# Fitting a nanobody to the ADP-ribose pyrophosphatase YjhB

A protein surface that mixes oily side chains, charged groups and exposed backbone poses an awkward chemical problem. Covering its nonpolar parts is generally favorable, but any polar group covered along with them loses its water and needs another partner. The site considered here, on the NUDIX-family ADP-ribose pyrophosphatase YjhB from Nonomuraea, presented such a mixture across strands, loops and a helix near the end of the chain.

Target sequence: MRRRSERLLYAANGVDLRVADVELTGGERVERPFIRTPRAAGAVVFHGGRVLLLWRHRPITGTWGWEIPLGEIGPEEEPEQAAARHVEEQTGLRPGPLLPLMRIRPAGDVADCEHIVFAAHQPEPAPAPVTAPEARDDASQDDGDEGRERAEWVPMLRVQALIEEQAITSATTSAALLHFLADLLQARPAH

Starting nanobody sequence: QVQLVESGGGMVQPGGSLRLSCAASGFDFDFSYMSWVRRAPGKGPEWVSTIYSNGGEAYYADSVKGRFTISRDNAKNTLYLQMNSLKPEDTALYYCARLSHLAEGELLFLHWGQGTQVTVSS

Modelled complex:
């Protein structure tokens, strides 16, 4: 099975809807709609058993959730540079040195999209408040904390529970945090 | 199954050169920082060099700066260390290691090879 060609159907704000002409095993041709997005980079920022997460509302799904800082990689920008920039822009903190954690393709059956995730230790200082816009529409249900986008240091040990509670539903955030935890169990000093 | 297999060690005279290789498999080598670490007889481990995933940035311990060159070939999943102007002090078991993203003021590694011996003597 192979992709023979593609064409653009709609483009807005860096998101393209396309149709691929795919030849199946056996020679049959079908059209497969898909979305192409710019690559994105982000980071797991860790300090003292805690990870820096953003409490965000996603209007398309109408849901709140914790997410790692993540955003588009600009033209001529290296993934590490983009990740550091998004951490600072979204949380107000400059991250420490960024080290590769994982690459993931969310929703690869319908999207051509790659998320590139780094890990960083934040030595100091304490995090500044996030300057996220007021989430008025999302707060109309009067949930208090759920009505305000913010950044917080979340205990890493809470991550599995937050996934089970559906307070973390992003595939990239879930995969990155669980991979980071697994690596904590496996890393060894030079000996 | 992660594997790091070093090769290219051997015996050389002072002033000589060697090129070490490390064949990597079982992880995303193209998205990993890689290091060389050495252990001299009777001593603890000493960091030698680290290279970024894209091969564009590399760092060296002062003791080898200017004599050693780290490089990588991502198409072949292979890490290299070119060692020139070798000294008896460079005698050690050289390990290929994948740098941990968990480093917090000290070097931590996710995976290690078995090492290749380099001996510099007359």
């Amino acid at each position: 099975m192979r992709r023979r060609s593609e064409r653009l159907l709609y483009a807005a704000n860096g998101v393209d809807l396309r149709v691929a002409d795919v030849e199946l095993t056996g020679g049959e041709r079908v059209e497969r709609p898909f979305i192409r997005t710019p690559r994105a980079a982000g980071a797991v920022v860790f300090h003292g058993g805690r990870v820096l997460l953003l409490w965000r509302h996603r209007p398309i799904t109408g849901t709140w959730g914790w997410e790692i800082p993540l955003g588009e990689i600009g033209p001529e920008e290296e993934p590490e540079q983009a990740a550091a920039r998004h951490v600072e822009e979204q949380t107000g903190l400059r991250p420490g040195p960024l080290l590769p954690l994982m690459r993931i393709r969310p929703a690869g059956d319908v999207a051509d999209c790659e998320h590139i995730v780094f890990a960083a230790h934040q030595p100091e200082p304490a995090p500044a408040p996030v300057t996220a816009p007021e989430a008025r529409d999302d707060a109309s249900q009067d949930d208090g904390d759920e009505g305000r986008e913010r950044a917080e240091w979340v205990p890493m040990l809470r991550v599995q529970a937050l996934i089970e509670e559906q307070a973390i539903t992003s595939a990239t955030t879930s995969a990155a945090l669980l991979h980071f935890l697994a690596d904590l169990l496996q890393a060894r000093p030079a000996h | 199954q992660v594997q790091l297999v070093e090769s290219g060690g051997g015996m050389v005279q002072p002033g000589g050169s060697l090129r070490l290789s490390c064949a990597a498999s079982g992880f995303d080598f193209d998205f990993s920082y890689m290091s060389w670490v050495r252990r001299a007889p009777g001593k603890g481990p000493e960091w030698v060099s680290t290279i970024y995933s894209n091969g564009g940035e590399a760092y060296y311990a002062d003791s080898v700066k200017g004599r050693f060159t780290i490089s990588r070939d991502n198409a072949k999943n292979t890490l290299y260390l070119q060692m020139n102007s070798l000294k008896p002090e460079d005698t050690a078991l050289y390990y290929c290691a994948r740098l941990s993203h968990l480093a917090e003021g000290e070097l931590l590694f996710l995976h290690w090879g078995q090492g290749t011996q380099v001996t510099v003597s007359s």

Residues are numbered sequentially along each chain, rather than by an antibody convention. None of these nanobodies was made or assayed, and all structures and outcomes were computed.

In the starting model, the binder's first antigen-binding loop, CDR1, lay against the target strand running from L99 to R103. Its third loop, CDR3, reached target H121, the helix around D183 and the tail beyond it. Each trial made one substitution in the incumbent, the best design up to that point, and was compared with it.

## Trial 1: F31L

Replacing F31 in the binder's CDR1 with leucine made the design far less likely to bind, by the model. The phenylalanine had rested across two target strands, touching P100, L101, M102 and R103 on one and I116, V117 and F118 on the other. The variant could not be placed reliably on the target, so its contacts were unknown. Leucine is also nonpolar, which suggested that the size or flat face of the ring mattered. F31 stayed.

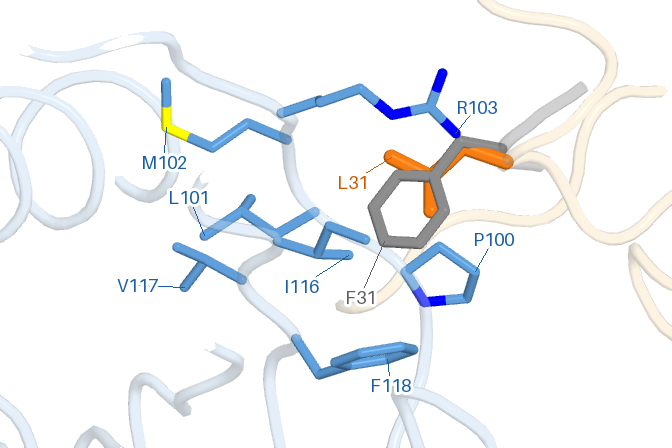
F31L is shown with the old side chain in gray, the new one in orange, and target residues P100 to R103 and I116 to F118 in blue. These views use one predicted model apiece and draw its polar contacts as dashes; the text follows the consensus of the predictions, so the two can differ.

## Trial 2: F31W

Tryptophan at the same position was predicted to be harmful, though less severely than leucine. Again, no dependable structure emerged to compare with the fit of F31 across the two strands. Keeping an aromatic face may have softened the loss, while the larger double ring may have been hard to accommodate. The starting design remained the incumbent.

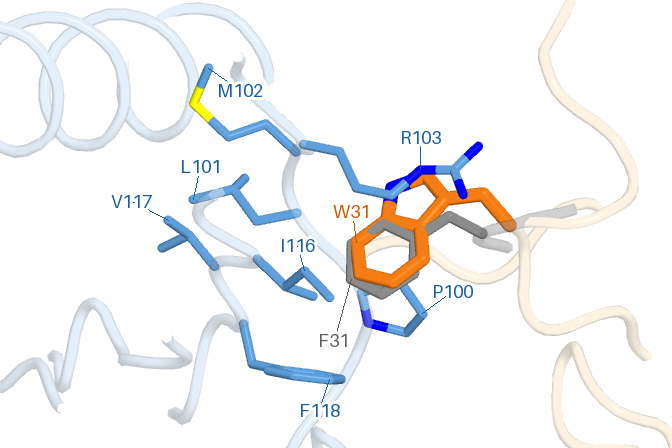
F31W is shown among target residues P100 to R103 and I116 to F118.

## Trial 3: F31V

With F31V, the model rated binding much less likely, and the substitution was discarded. The position of this variant on the target was also uncertain. Valine is short and branches next to the backbone, so it probably could not span the surface from target P100 to F118 as the ring had. Phenylalanine thus outranked both smaller and larger nonpolar side chains.

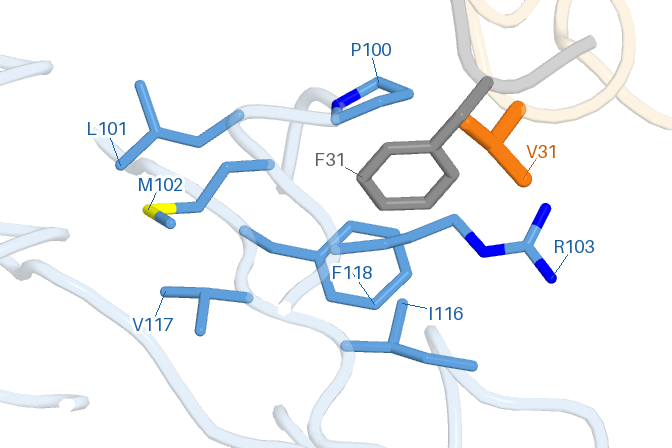
F31V is drawn with the target segments P100 to R103 and I116 to F118.

## Trial 4: Y33W

The CDR1 substitution Y33W was predicted to be helpful, and this variant became the incumbent. Tyrosine had leaned against target L99 and P100 and formed a hydrogen bond with target E80. Tryptophan kept the nonpolar contacts and gave up the hydrogen bond. Its broader ring plausibly covered the leucine and proline better, and a surface hydrogen bond is often worth little because water can replace it.

CDR3 shifted too. Binder L99 met the target's own L99, while binder H101 left target L99, L101 and A119 to touch and hydrogen-bond with target H121. Some of the benefit may have come from this rearrangement.

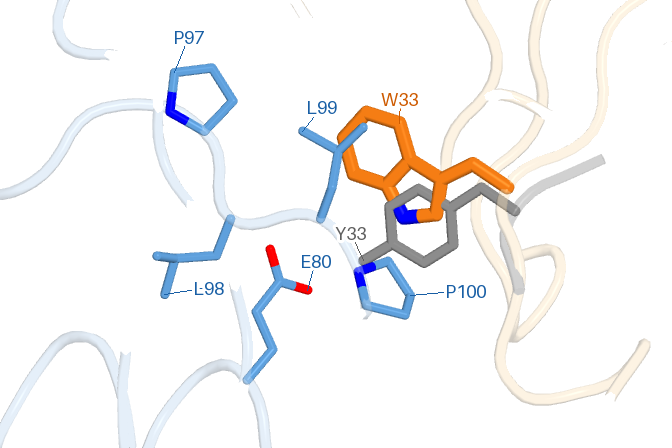
Y33W is shown with target E80 and P97 to P100.

## Trial 5: H101N

H101N, in CDR3, was predicted to be harmless but no real improvement, so the incumbent kept its histidine. That histidine had nestled against target H121, F180, D183 and L184, with hydrogen bonds to H121 and the backbone of L184. Asparagine only grazed target L99 and L184. The contacts did not explain why this cost so little, a reminder that a well-connected residue in a model is not necessarily an essential one.

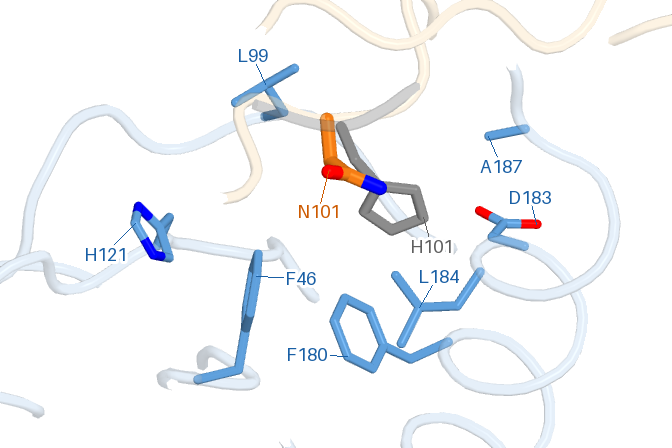
H101N is shown with target F46, L99, H121, F180, D183, L184 and A187.

## Trial 6: E106L

The model judged binding more likely with E106L in CDR3, and the substitution was carried forward. Glutamate had touched P189 in the target's tail, whereas leucine reached both P189 and H191. A leucine can lie against proline and histidine rings without the cost of stripping water from a charge, which may explain the preference.

Elsewhere, the binder's framework residue P45 gained a backbone-to-backbone hydrogen bond with target H191, binder R98 formed a salt bridge with target D183, and binder W33 reached target L98. The hydrogen bond from binder H101 to target H121 was lost, as was the contact of binder W112 with target A190.

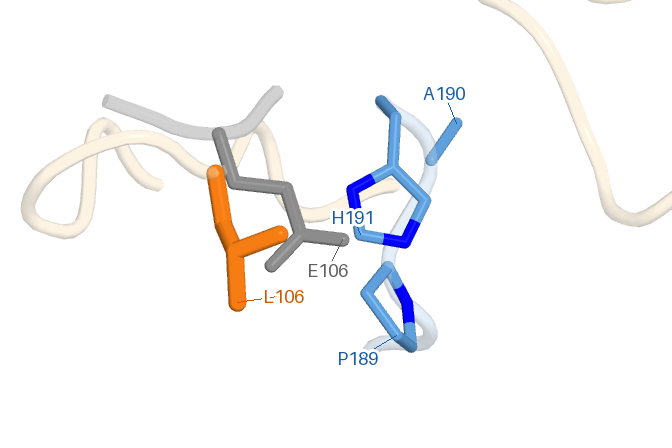
E106L is drawn beside target P189, A190 and H191.

## Trial 7: L102S

Serine in place of binder L102 left the design less likely to bind, by the model, and was not kept. The leucine had covered target P97, L99 and H121, while the small, polar serine made only glancing contact with H121. Uncovering that largely nonpolar patch was a likely cause.

The binder also lost the P45 hydrogen bond, the R98 salt bridge and a hydrogen bond from H101 to the backbone of target F180. A new hydrogen bond from binder R39 to the backbone of target H191, and a contact between binder L108 and target R188, evidently did not compensate.

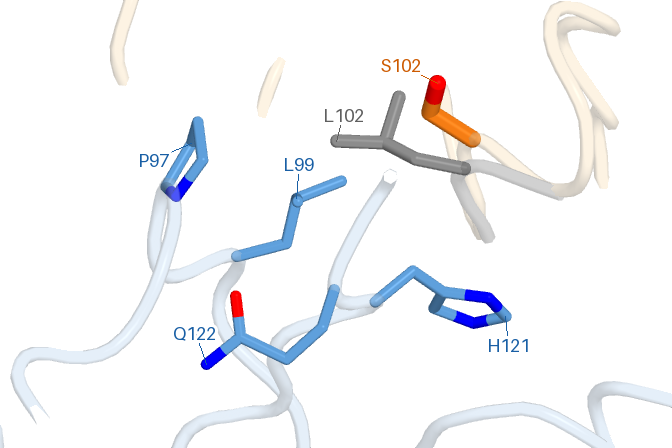
L102S is shown with target P97, L99, H121 and Q122.

## Trial 8: W33S

W33S was predicted to be very harmful. Tryptophan had spread over target L98, L99 and P100, and with serine the model found no convincing arrangement of the complex. Serine offers a hydroxyl group, as the original tyrosine did, but almost no nonpolar surface. The result fitted the idea that this position worked mainly by covering the target's leucines and proline, and W33 was retained.

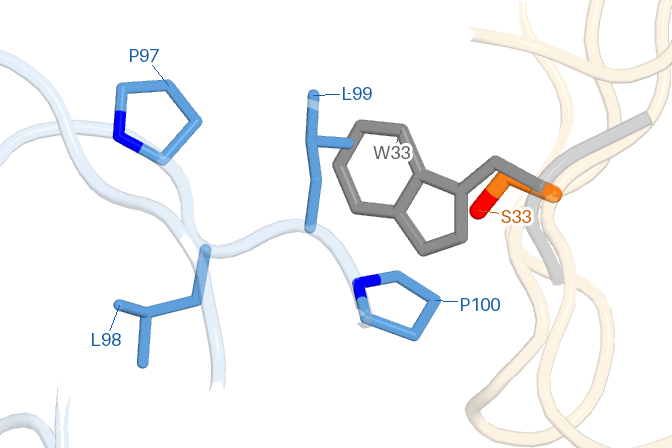
W33S is drawn with target P97, L98, L99 and P100.

## Trial 9: F109R

Changing binder F109 to arginine made binding far less likely, by the model, and the incumbent stood. F109 had rested on target A190 while its backbone formed a hydrogen bond with the backbone of target R188. The variant gave no trustworthy structure. Arginine could in principle make the same backbone bond, so the side chain was the likelier problem. Loss of the ring, or a positive charge placed near target R188, could have been responsible, and this trial did not separate the two.

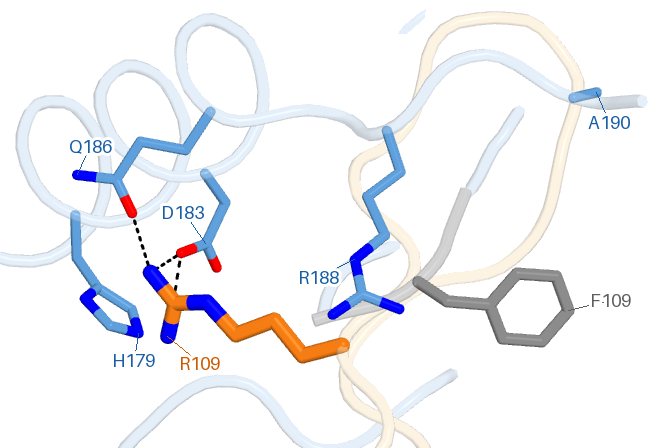
F109R is shown with target H179, D183, Q186, R188 and A190.

## Trial 10: S100L

The prediction for S100L in CDR3 was strongly harmful, so serine stayed. It had only brushed target L99, H121 and A187, whereas leucine pressed against target D183. Binder H101 lost its contact with D183 and its hydrogen bond to the backbone of target F180, and binder W33 lost target L98. The bulkier side chain probably displaced its neighbor while setting hydrocarbon against a charged group. Light contact had not meant that there was useful room to fill.

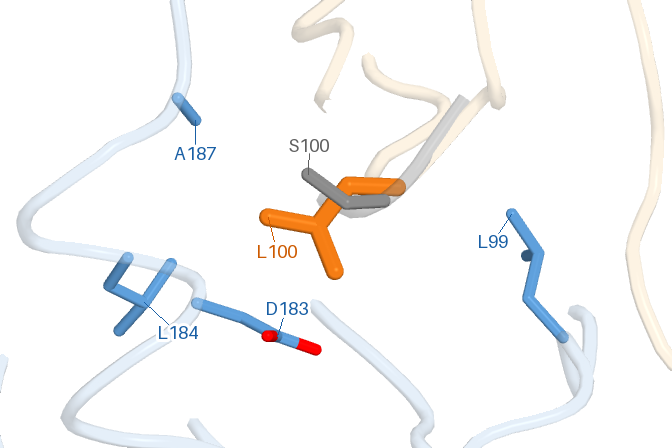
S100L is drawn among target L99, D183, L184 and A187.

## Trial 11: A103L

With A103L in CDR3, the design was more likely to bind, by the model, and became the incumbent. Alanine had made no consistent contact with the target, but leucine reached target F46. Binder G105 also gained a hydrogen bond from its backbone to target H191. The contrast with S100L probably lay in the surroundings: here the added hydrocarbon met an aromatic ring instead of a carboxylate, and no existing contact was lost.

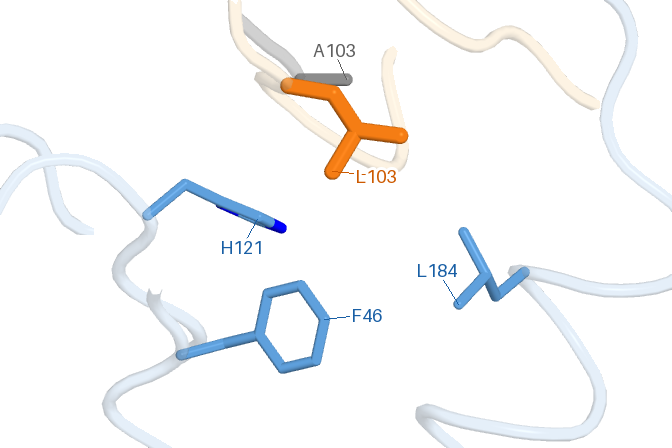
A103L is shown with target F46, H121 and L184.

## Trial 12: L106E

Returning binder position 106 to glutamate was predicted to be harmful. Leucine had lain against target P189 and H191, while glutamate scarcely reached P189. The backbones of binder P45 and G105 lost their hydrogen bonds to target H191, although P45 still touched it, and a new salt bridge between binder D30 and target R103 did not make up the difference. Leucine was kept. Its advantage in two different backgrounds suggested that it helped seat the end of the target's tail.

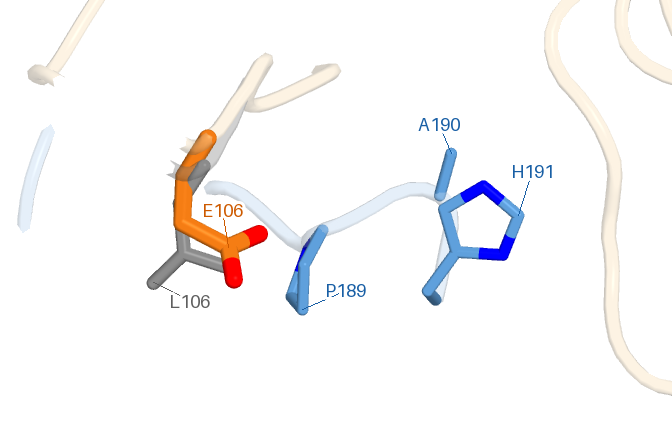
L106E is drawn beside target P189, A190 and H191.

## Trial 13: L108V

Shortening binder L108 to valine made the design much less likely to bind, by the model, and the variant was set aside. Leucine had bridged target A187 and P189, but valine touched only A187. The hydrogen bond between binder P45 and target H191 disappeared, along with the contact of binder L110 with target Q186. Since both side chains are nonpolar, reach along the tail seemed to be what distinguished them.

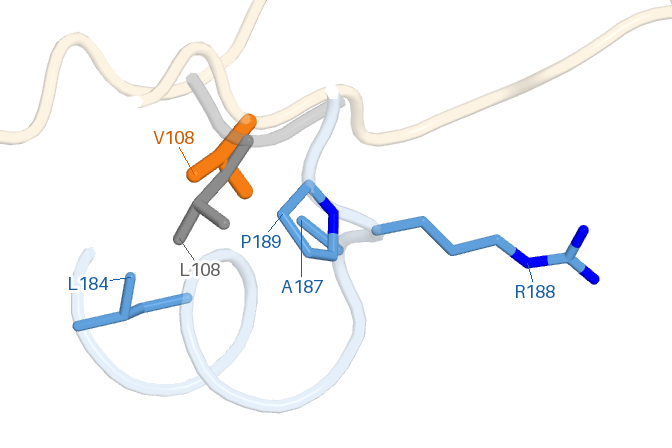
L108V is shown with target L184, A187, R188 and P189.

## Trial 14: L99I

Exchanging binder L99 for its isomer isoleucine was predicted to be very harmful, and leucine stayed. Both residues touched target L99, so the direct contact did not explain the result. Moving the branch closer to the backbone may have altered the shape of CDR3. In keeping with that, binder L102 lost target L99, and binder P45 and G105 lost their hydrogen bonds to target H191. New contacts from binder L103 to target H121 and from binder L108 to target R188 did not rescue the variant.

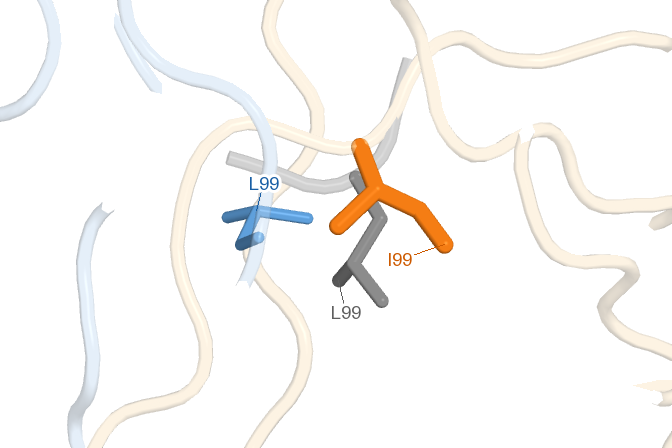
The binder substitution L99I is drawn with the target's L99.

## Trial 15: W33L

By the model, W33L made binding less likely, and the incumbent was unchanged. Tryptophan had extended across target P97, L98, L99 and P100, of which leucine reached only P100. The hydrogen bonds from binder P45 and G105 to target H191 were lost once more. Although tried in different backgrounds, the variants at this position suggested a need for broad nonpolar coverage: tyrosine and leucine fell short of tryptophan, and serine fell far short.

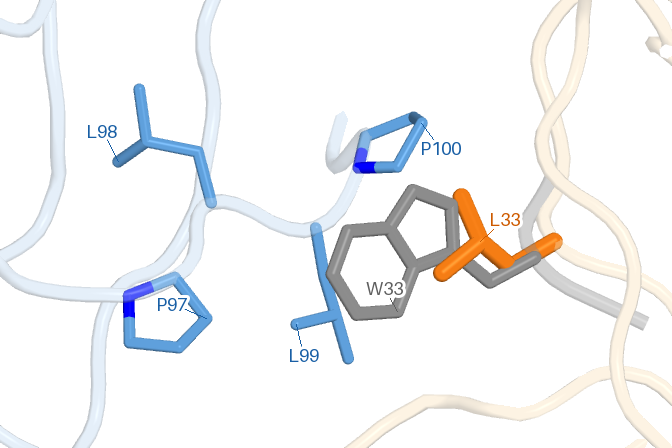
W33L is shown with target P97, L98, L99 and P100.

## Y33W, A103L and E106L together

The best design of the series carried Y33W, A103L and E106L. By the model, it was far more likely to bind than the starting design, and its interface was predicted with confidence.

Final nanobody sequence: QVQLVESGGGMVQPGGSLRLSCAASGFDFDFSWMSWVRRAPGKGPEWVSTIYSNGGEAYYADSVKGRFTISRDNAKNTLYLQMNSLKPEDTALYYCARLSHLLEGLLLFLHWGQGTQVTVSS

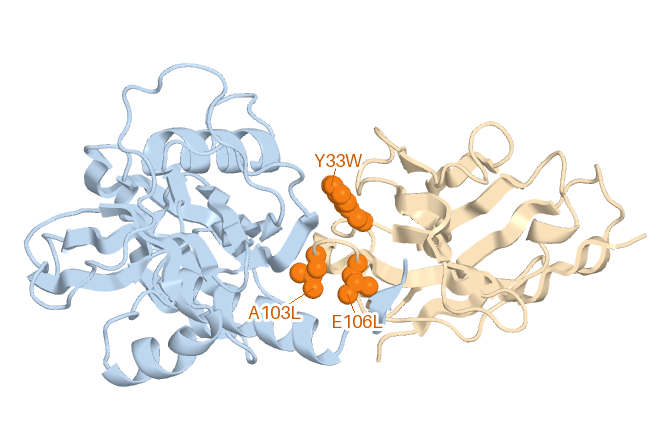
The whole final complex is shown with the target in pale blue, the binder in pale orange and the side chains that differ from the start as orange spheres.

## What this target wants from a binder

In CDR1, the predictions favored aromatic side chains of particular sizes: phenylalanine at binder position 31, against the strands bearing target M102 and F118, and tryptophan at 33, over target P97 to P100. In CDR3 they favored leucines, with binder 99 on target L99, 102 on target L99 and H121, 103 on target F46, and 106 and 108 around target P189. Phenylalanine was strongly preferred to arginine at binder 109, beside target A190.

Polar interactions accompanied this nonpolar cover. In the final model, the backbones of binder P45, G105, L107 and F109 formed hydrogen bonds with the target's tail, and salt bridges joined binder D28 to target R103 and binder R98 to target D183. No trial isolated their worth, though several poorer variants lost hydrogen bonds to target H191. Binder position 101 accepted histidine or asparagine about equally.

The predictions argued against shrinking the nonpolar anchors, enlarging the ring at binder 31, placing serine at 33 or 102, or placing glutamate at 106. They also disfavored branching next to the backbone at 31, 99 and 108, and leucine in place of the small serine at 100. Added nonpolar bulk was favored where it met a nonpolar patch of the target and appeared to have room to fit.